# Side-chain substitutions in a minibinder against ribosomal protein bL17

The starting design was a helical minibinder of 77 residues, modelled against a helical surface of bL17, a protein of the bacterial large ribosomal subunit.

Target sequence: MRHRVPGHHLNRAADQKKALMRALSTELLRHDEIETTLAKAKAVQAVAERLITKGKHGSGVGDYKALYEKAKNGDVEAAKNVARVVHLRRQVSAFVYDKDVVKRVFDEIAPRYKERQGGYTRIIKIGPRRGDNTEMALIQLV

Starting binder sequence: SKEKIAKEIYNILVKEFNLKDDEKKRKVIYKNVKKVVETDEFDIDLMVDLADVGFSEEEQIRIMGIMSDLWEKLKKQ

Modelled complex:
């Protein structure tokens, strides 16, 4: 009897859901706004806000050239700041494959919310669509 | 020329970090050196590229620091 390798097909639905969340969050962060189902908007809201939070924690460290020089010369705080930013950028890049969107998160989006703690997105219910009555929503960066 | 300067910095870094037999790391180093020489900018994505090909945090800091020192010295010539 041929022995099948267990596990290969158990993750297909989870992989499809992850790919959907990647696609939706990438488009939200690219365009500031997307239209989708209410269920998908709620799911992507959590993902997008976590990515923006990482962007905030990895921003505002000033001149990277100066930080590199200080870290090379033994400045412990500069070295910690560089490592933190690299780590956070790698975490966002592991999910958002489009490098231009990753840069936008850190250089453009996160600075908008420097003084804000959470609540970077909002969901606007726009009613059921015809056919199947699925509740539709607009999700926006605030 | 900027191309000559970029090659000089690249060769120094390849020797300093023993990269002769590591094409993947050499390609990232050369890409980063060219970007710095062409733009006179040091952004954090240069460090991310180094991390992605397996340089340690210490190596990342040393590479970027050495690259900065060499570029500042050589661009004045």
């Amino acid at each position: 009897m041929r022995h099948r390798v267990p596990g290969h097909h158990l993750n297909r639905a989870a992989d499809q859901k992850k790919a959907l969340m990647r696609a939706l969050s990438t488009e939200l962060l690219r365009h500031d706004e997307i239209e989708t189902t209410l269920a998908k908007a709620k799911a992507v809201q959590a993902v997008a806000e976590r990515l923006i939070t990482k962007g905030k924690h990895g921003s505002g460290v000033g001149d990277y050239k100066a930080l590199y020089e200080k870290a090379k010369n033994g400045d412990v705080e500069a070295a910690k700041n560089v490592a933190r930013v690299v780590h956070l950028r790698r975490q966002v890049s592991a999910f958002v494959y489009d490098k231009d969107v990753v840069k936008r998160v850190f250089d453009e989006i996160a600075p908008r919310y420097k003084e804000r703690q959470g609540g970077y997105t909002r969901i606007i219910k726009i009613g059921p669509r015809r056919g199947d009555n699925t509740e539709m929503a607009l999700i926006q960066l605030v | 020329s900027k191309e000559k300067i970029a090659k000089e910095i690249y060769n120094i870094l390849v020797k300093e970090f023993n990269l002769k037999d590591d094409e993947k790391k050499r390609k990232v180093i050369y890409k980063n050196v060219k970007k710095v020489v062409e733009t006179d900018e040091f952004d954090i994505d240069l460090m991310v590229d180094l991390a992605d090909v397996g340089f340690s945090e210490e190596e990342q800091i040393r590479i970027m620091g050495i690259m900065s020192d060499l570029w500042e010295k050589l661009k004045k010539q």

All structures and binding effects described here were computed, not measured.

The binder sat on the target mainly through helices 3 and 4. From helix 3, I44 and V48 lay against a patch around target V86, while D45 formed salt bridges with target R89 and K103, and D52 with R90. Target Y68 met binder F42, M47 and M64 and shared a backbone hydrogen bond with binder D43. Along helix 4, I61 rested on target A71, K72 and A79, and D69 and E72 paired with target K72 and K65, respectively. Each variant was built from and compared with the best design so far, termed the baseline.

## V48I

V48I was expected to weaken the complex with the target. In helix 3, V48 had rested against target V86 and R89, whereas the isoleucine variant could not be placed reliably. Isoleucine adds only a methylene group, so the site may have had little spare room.

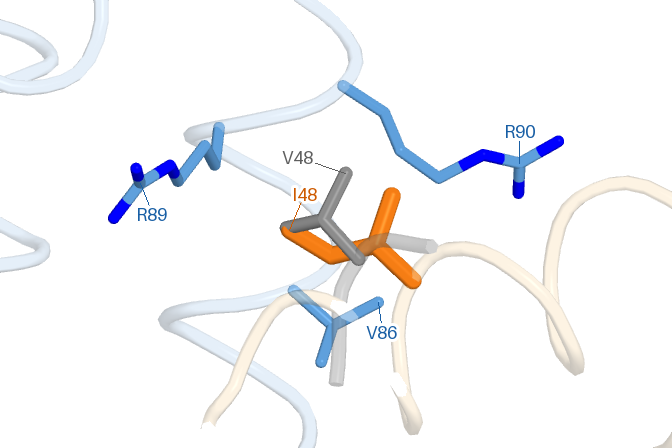
V48I beside target V86, R89 and R90, with the old side chain in gray, the new one in orange and target residues in blue. Dashes in these pictures mark polar contacts in a single prediction; the text counts only contacts that most of the models share.

## M64A

For the M64A variant, the interface was predicted to bind about as well as before, and the baseline was retained. Alanine at this helix 4 position still touched target Y68, as methionine had, suggesting that the long side chain offered little net benefit.

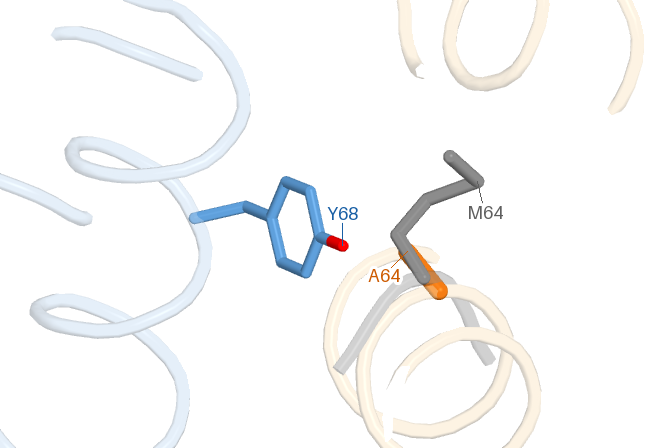
M64A shown with target Y68.

## I12V

I12V made no appreciable difference to modelled complex formation and was not adopted. Neither side chain at this helix 1 position made a persistent target contact. The salt bridge between binder D45 and target K103 disappeared without evident cost.

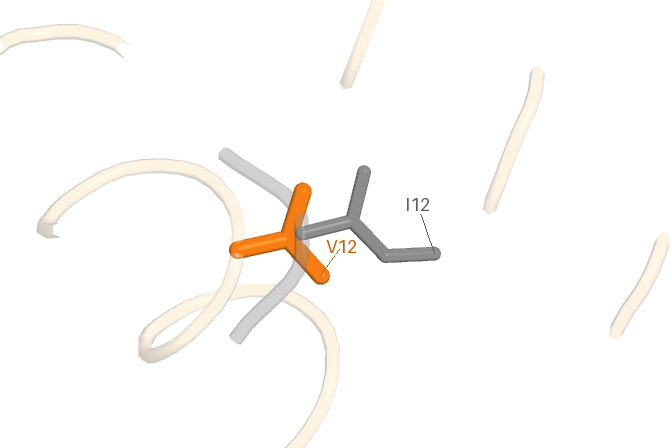
I12V, with no target residue near enough to be drawn.

## I44S

In the presence of I44S, predicted binding was greatly diminished. I44 had reached from helix 3 to target Y64, V85, V86 and R89, and with serine no dependable binding arrangement emerged. A small polar group was presumably unable to cover this largely hydrophobic patch.

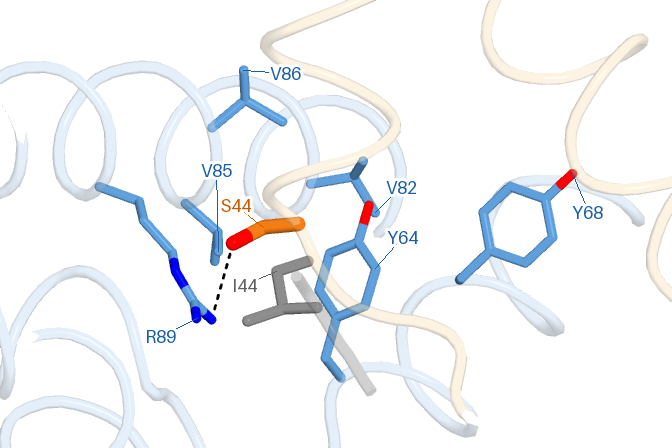
I44S among target Y64, Y68, V82, V85, V86 and R89.

## I5Y and F42Y

Introduced together, I5Y and F42Y improved the computed affinity, and both entered the baseline. Position 5, in helix 1, had no lasting target contact before or after. In the loop preceding helix 3, F42 had touched target K65 and Y68, while Y42, which adds a hydroxyl to the ring, kept only K65 in this model. The contacts did not explain the gain, and neither substitution could be credited alone.

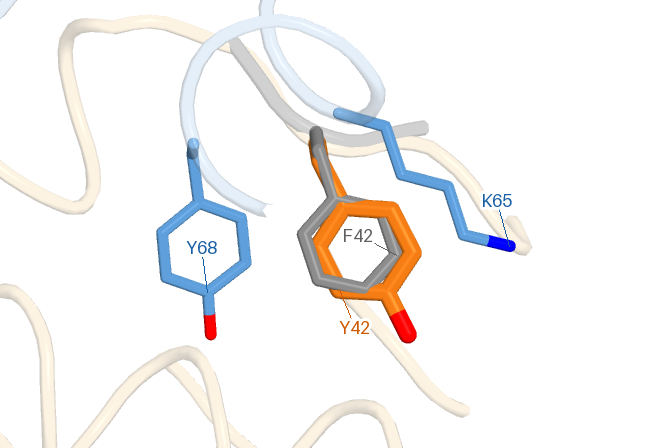
F42Y shown with target K65 and Y68.

## M64A with Y5 and Y42 in place

On the new baseline, M64A was expected to leave the complex essentially unchanged, and it was not kept. Alanine again preserved the contact with target Y68, and binder M47 now reached target V82. Nearby packing may have adjusted to the smaller residue.

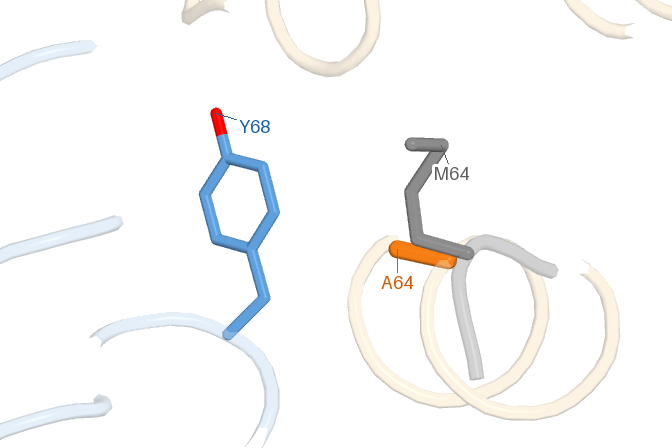
M64A beside target Y68.

## Q60R and E72Y

For the variant combining Q60R and E72Y, both in helix 4, the interface was predicted to bind far worse. Binder Q60 had only grazed target V86, while binder E72 had formed a salt bridge with target K65. The variant's placement was uncertain. Removing an acid and adding an arginine could each be unfavorable near such a basic surface, but their effects were not separated.

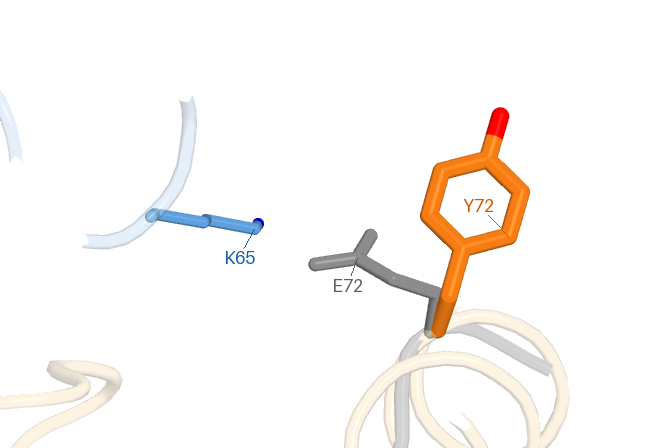
E72Y near target K65, with the variant superimposed on the earlier design's pose.

## A51L

The computed consequence of A51L for complex formation was a loss. In helix 3, A51 had lain against target R90. Leucine instead leaned on target V86 and made a backbone hydrogen bond with R90, while binder I61 lost contact with target K72. The added bulk may have shifted the binder at the expense of helix 4.

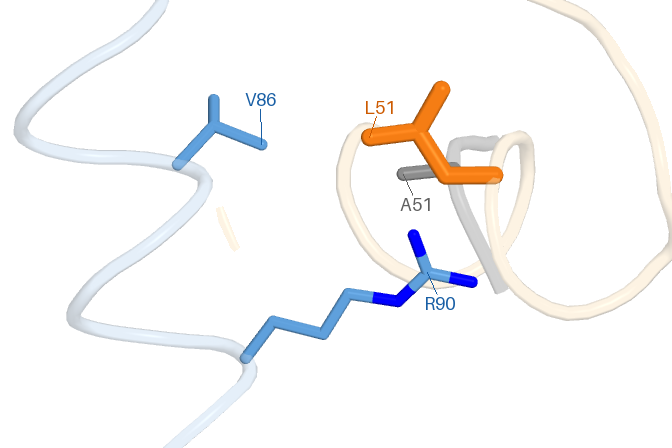
A51L shown with target V86 and R90.

## M64I

In the presence of M64I, modelled binding appeared enhanced, and the substitution was carried forward. Isoleucine maintained the contact with target Y68, and binder M47 gained one with target V82. That extra contact had also accompanied the neutral M64A, so it was unlikely to be the whole explanation. Isoleucine, stiffer than methionine and larger than alanine, may have supported the aromatic ring better than either.

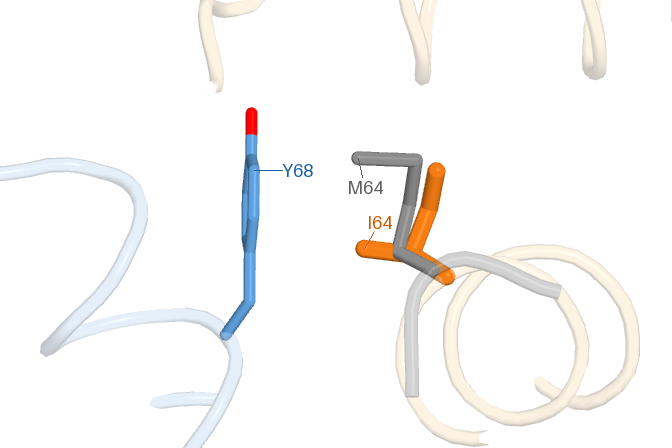
M64I beside target Y68.

## Q60L

Introduced into the binder, Q60L severely compromised the predicted affinity. Q60 had made only glancing contact with target V86, yet the leucine variant had no well-defined position on the target. So slight a contact did not account for the loss, although a neutral polar residue may have suited this edge of the interface.

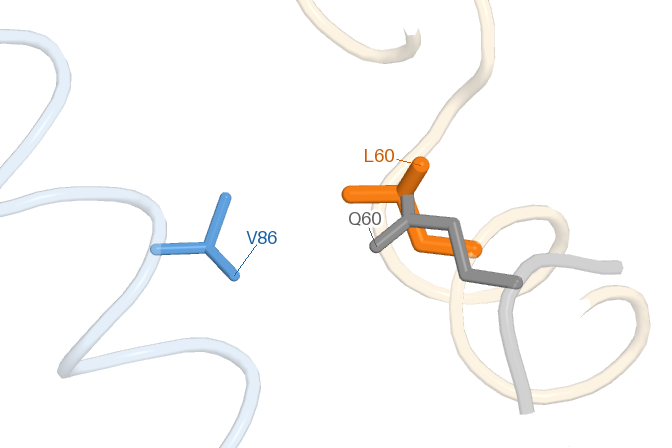
Q60L shown with target V86.

## Y42W and I61V

Y42W and I61V together were expected to weaken the complex greatly. In the baseline, loop residue Y42 lay against target K65 and Y68, and I61 in helix 4 against target A71, K72 and A79. The variant could not be positioned with confidence. Crowding by the larger indole, looser packing by the shorter valine, or both could have been responsible.

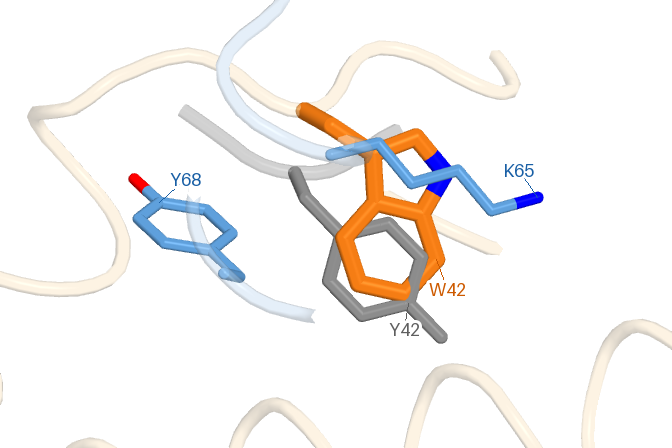
Y42W beside target K65 and Y68.

## E57V

For the E57V variant, the interface was computed to bind far worse. E57, in helix 4, had just brushed target A83, and valine settled against it more fully. Elsewhere, binder M47 lost target V82, and binder K75 was no longer close to the similarly charged target K65. These mixed changes did not readily explain so large a loss, but a closer local contact clearly did not ensure a better design.

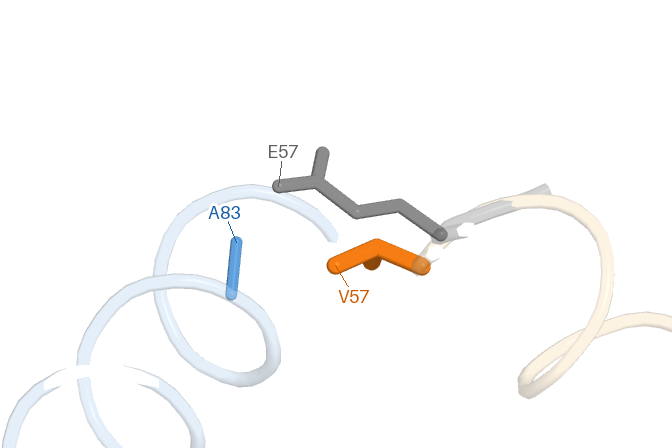
E57V shown with target A83.

## I12V and D45E

Combining I12V with D45E brought a large loss in predicted complex formation. Position 12 still had no stable target contact. In helix 3, E45 kept the salt bridge to target R89 but not that to K103, and binder M47 lost target V82. Because I12V alone had been neutral on an earlier baseline, the longer acid was the likelier cause, though it was not isolated. The K103 bridge had previously been lost without penalty, so altered packing may have mattered more.

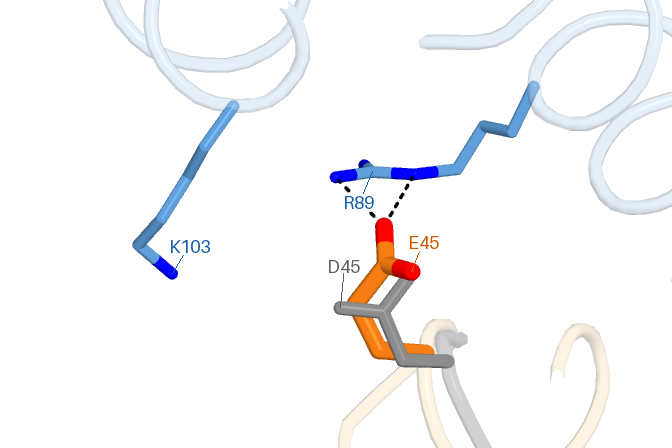
D45E shown with target R89 and K103.

## S68M

In the presence of S68M, predicted binding appeared enhanced, and this variant became the baseline. The serine in helix 4 had scarcely reached target K65 and E69, whereas methionine lay across target K65, Y68, E69 and K72. Its flexible, nonpolar chain probably suited the ring and the aliphatic stems of the charged residues. Binder I61 also exchanged target K72 and A79 for V82, and binder D69 no longer sat near the negative charge of target E69.

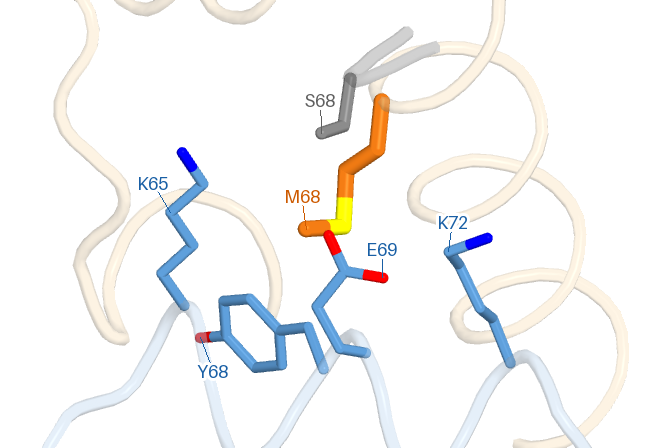
S68M among target K65, Y68, E69 and K72.

## I44S and M68F

Introduced together, I44S and M68F sharply reduced the computed affinity. They replaced the binder residues covering the patch around target V85 and V86 and the stretch from target K65 to K72, and no trustworthy arrangement of the complex resulted. Since I44S alone had been very damaging, the variant said little about phenylalanine at position 68.

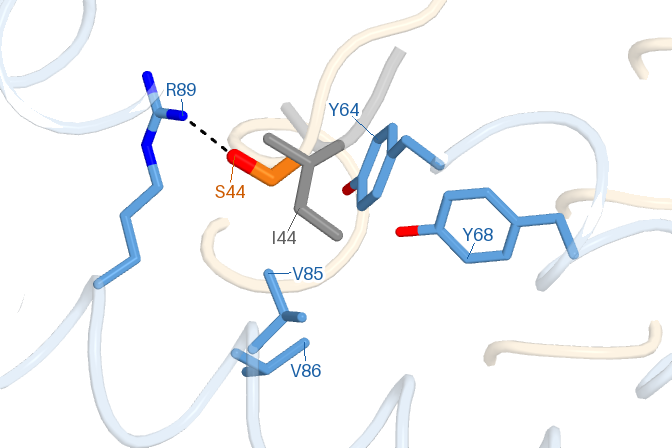
I44S shown with target Y64, Y68, V85, V86 and R89.

## I44Y

I44Y was expected to weaken the complex severely. Tyrosine retained target Y64 and R89 but lost V85 and V86. In helix 4, binder E57 parted from target A83, and binder I61 moved from target V82 to K72. Taken with I44S, this suggested that the site required an aliphatic side chain of suitable shape, for which aromatic bulk was no substitute.

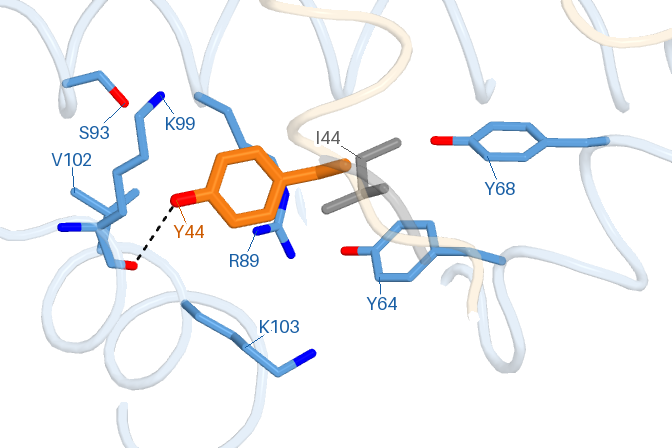
I44Y among target Y64, Y68, R89, S93, K99, V102 and K103.

## M68K

For the M68K variant, the interface was predicted to bind worse. Lysine traded methionine's broad packing for a salt bridge with target E69. Binder M47 gained target Y64 and V86, and binder V48 gained R90, but the loop disengaged: Y42 lost target K65 and Y68, and D43 lost its backbone hydrogen bond. The new ion pair, flanked by target lysines, apparently did not repay these losses.

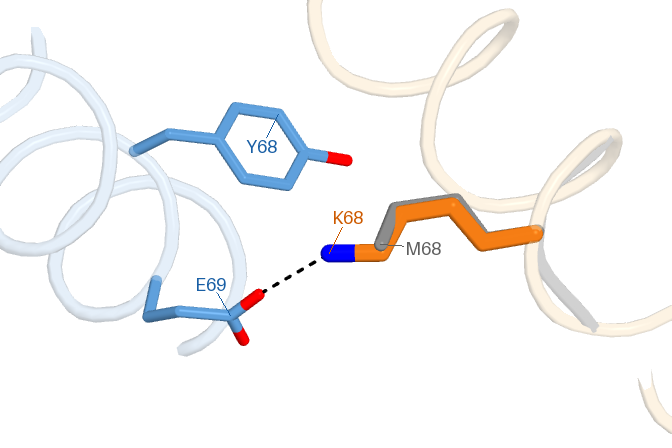
M68K near target Y68 and E69, with the old binder superimposed on the new pose.

## Y42I and G65K

The modelled consequence of Y42I with G65K was a large loss in complex formation. Binder Y42 had rested on target K65 and Y68, and G65, in helix 4, had lightly touched target K72. No reliable placement was found for the variant. Either removing the ring or bringing a lysine near target K72 might have contributed.

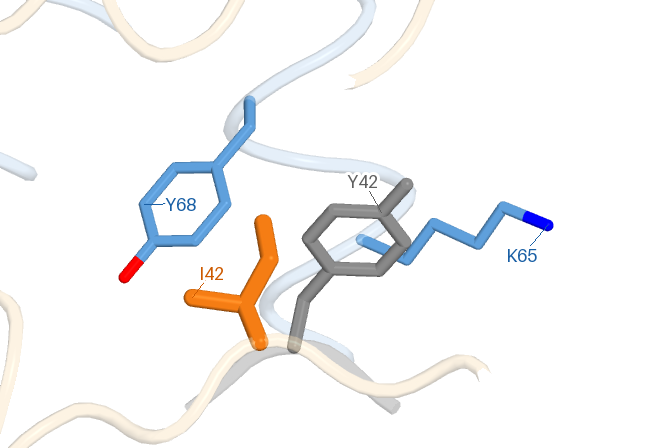
Y42I near target K65 and Y68, with the variant superimposed on the earlier design's pose.

## The final design and the preferences of the target

The best design carried I5Y, F42Y, M64I and S68M. It was predicted to bind far better than the starting design, through a confidently modelled interface.

Final binder sequence: SKEKYAKEIYNILVKEFNLKDDEKKRKVIYKNVKKVVETDEYDIDLMVDLADVGFSEEEQIRIIGIMMDLWEKLKKQ

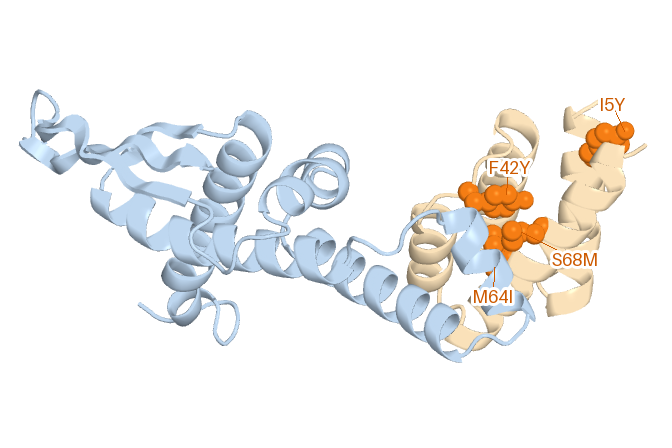
The whole final complex, with the target in pale blue, the binder in pale orange and side chains that differ from the start as orange spheres.

The predictions favored a closely fitted hydrophobic center bordered by acids. On binder helix 3, this meant isoleucine at 44 against target Y64, V85, V86 and R89, with compact valine at 48 and alanine at 51. Around target Y68, they favored isoleucine at 64 and methionine at 68, alongside binder M47 and the loop residues Y42 and D43, although Y42 gained only in company with Y5. Binder I61 extended the packing to target A71 and V82, and binder D45, D52, D69 and E72 matched target R89, R90, K72 and K65, respectively.

The predictions disfavored serine or tyrosine at binder position 44, added bulk at 48 or 51, lysine at 68, and the hydrophobic replacements tried at the peripheral E57 and Q60. Paired substitutions also argued, less directly, against replacing Y42 with tryptophan or isoleucine, shortening I61, lengthening D45, removing the charge of E72, or adding positive charge opposite this already basic surface.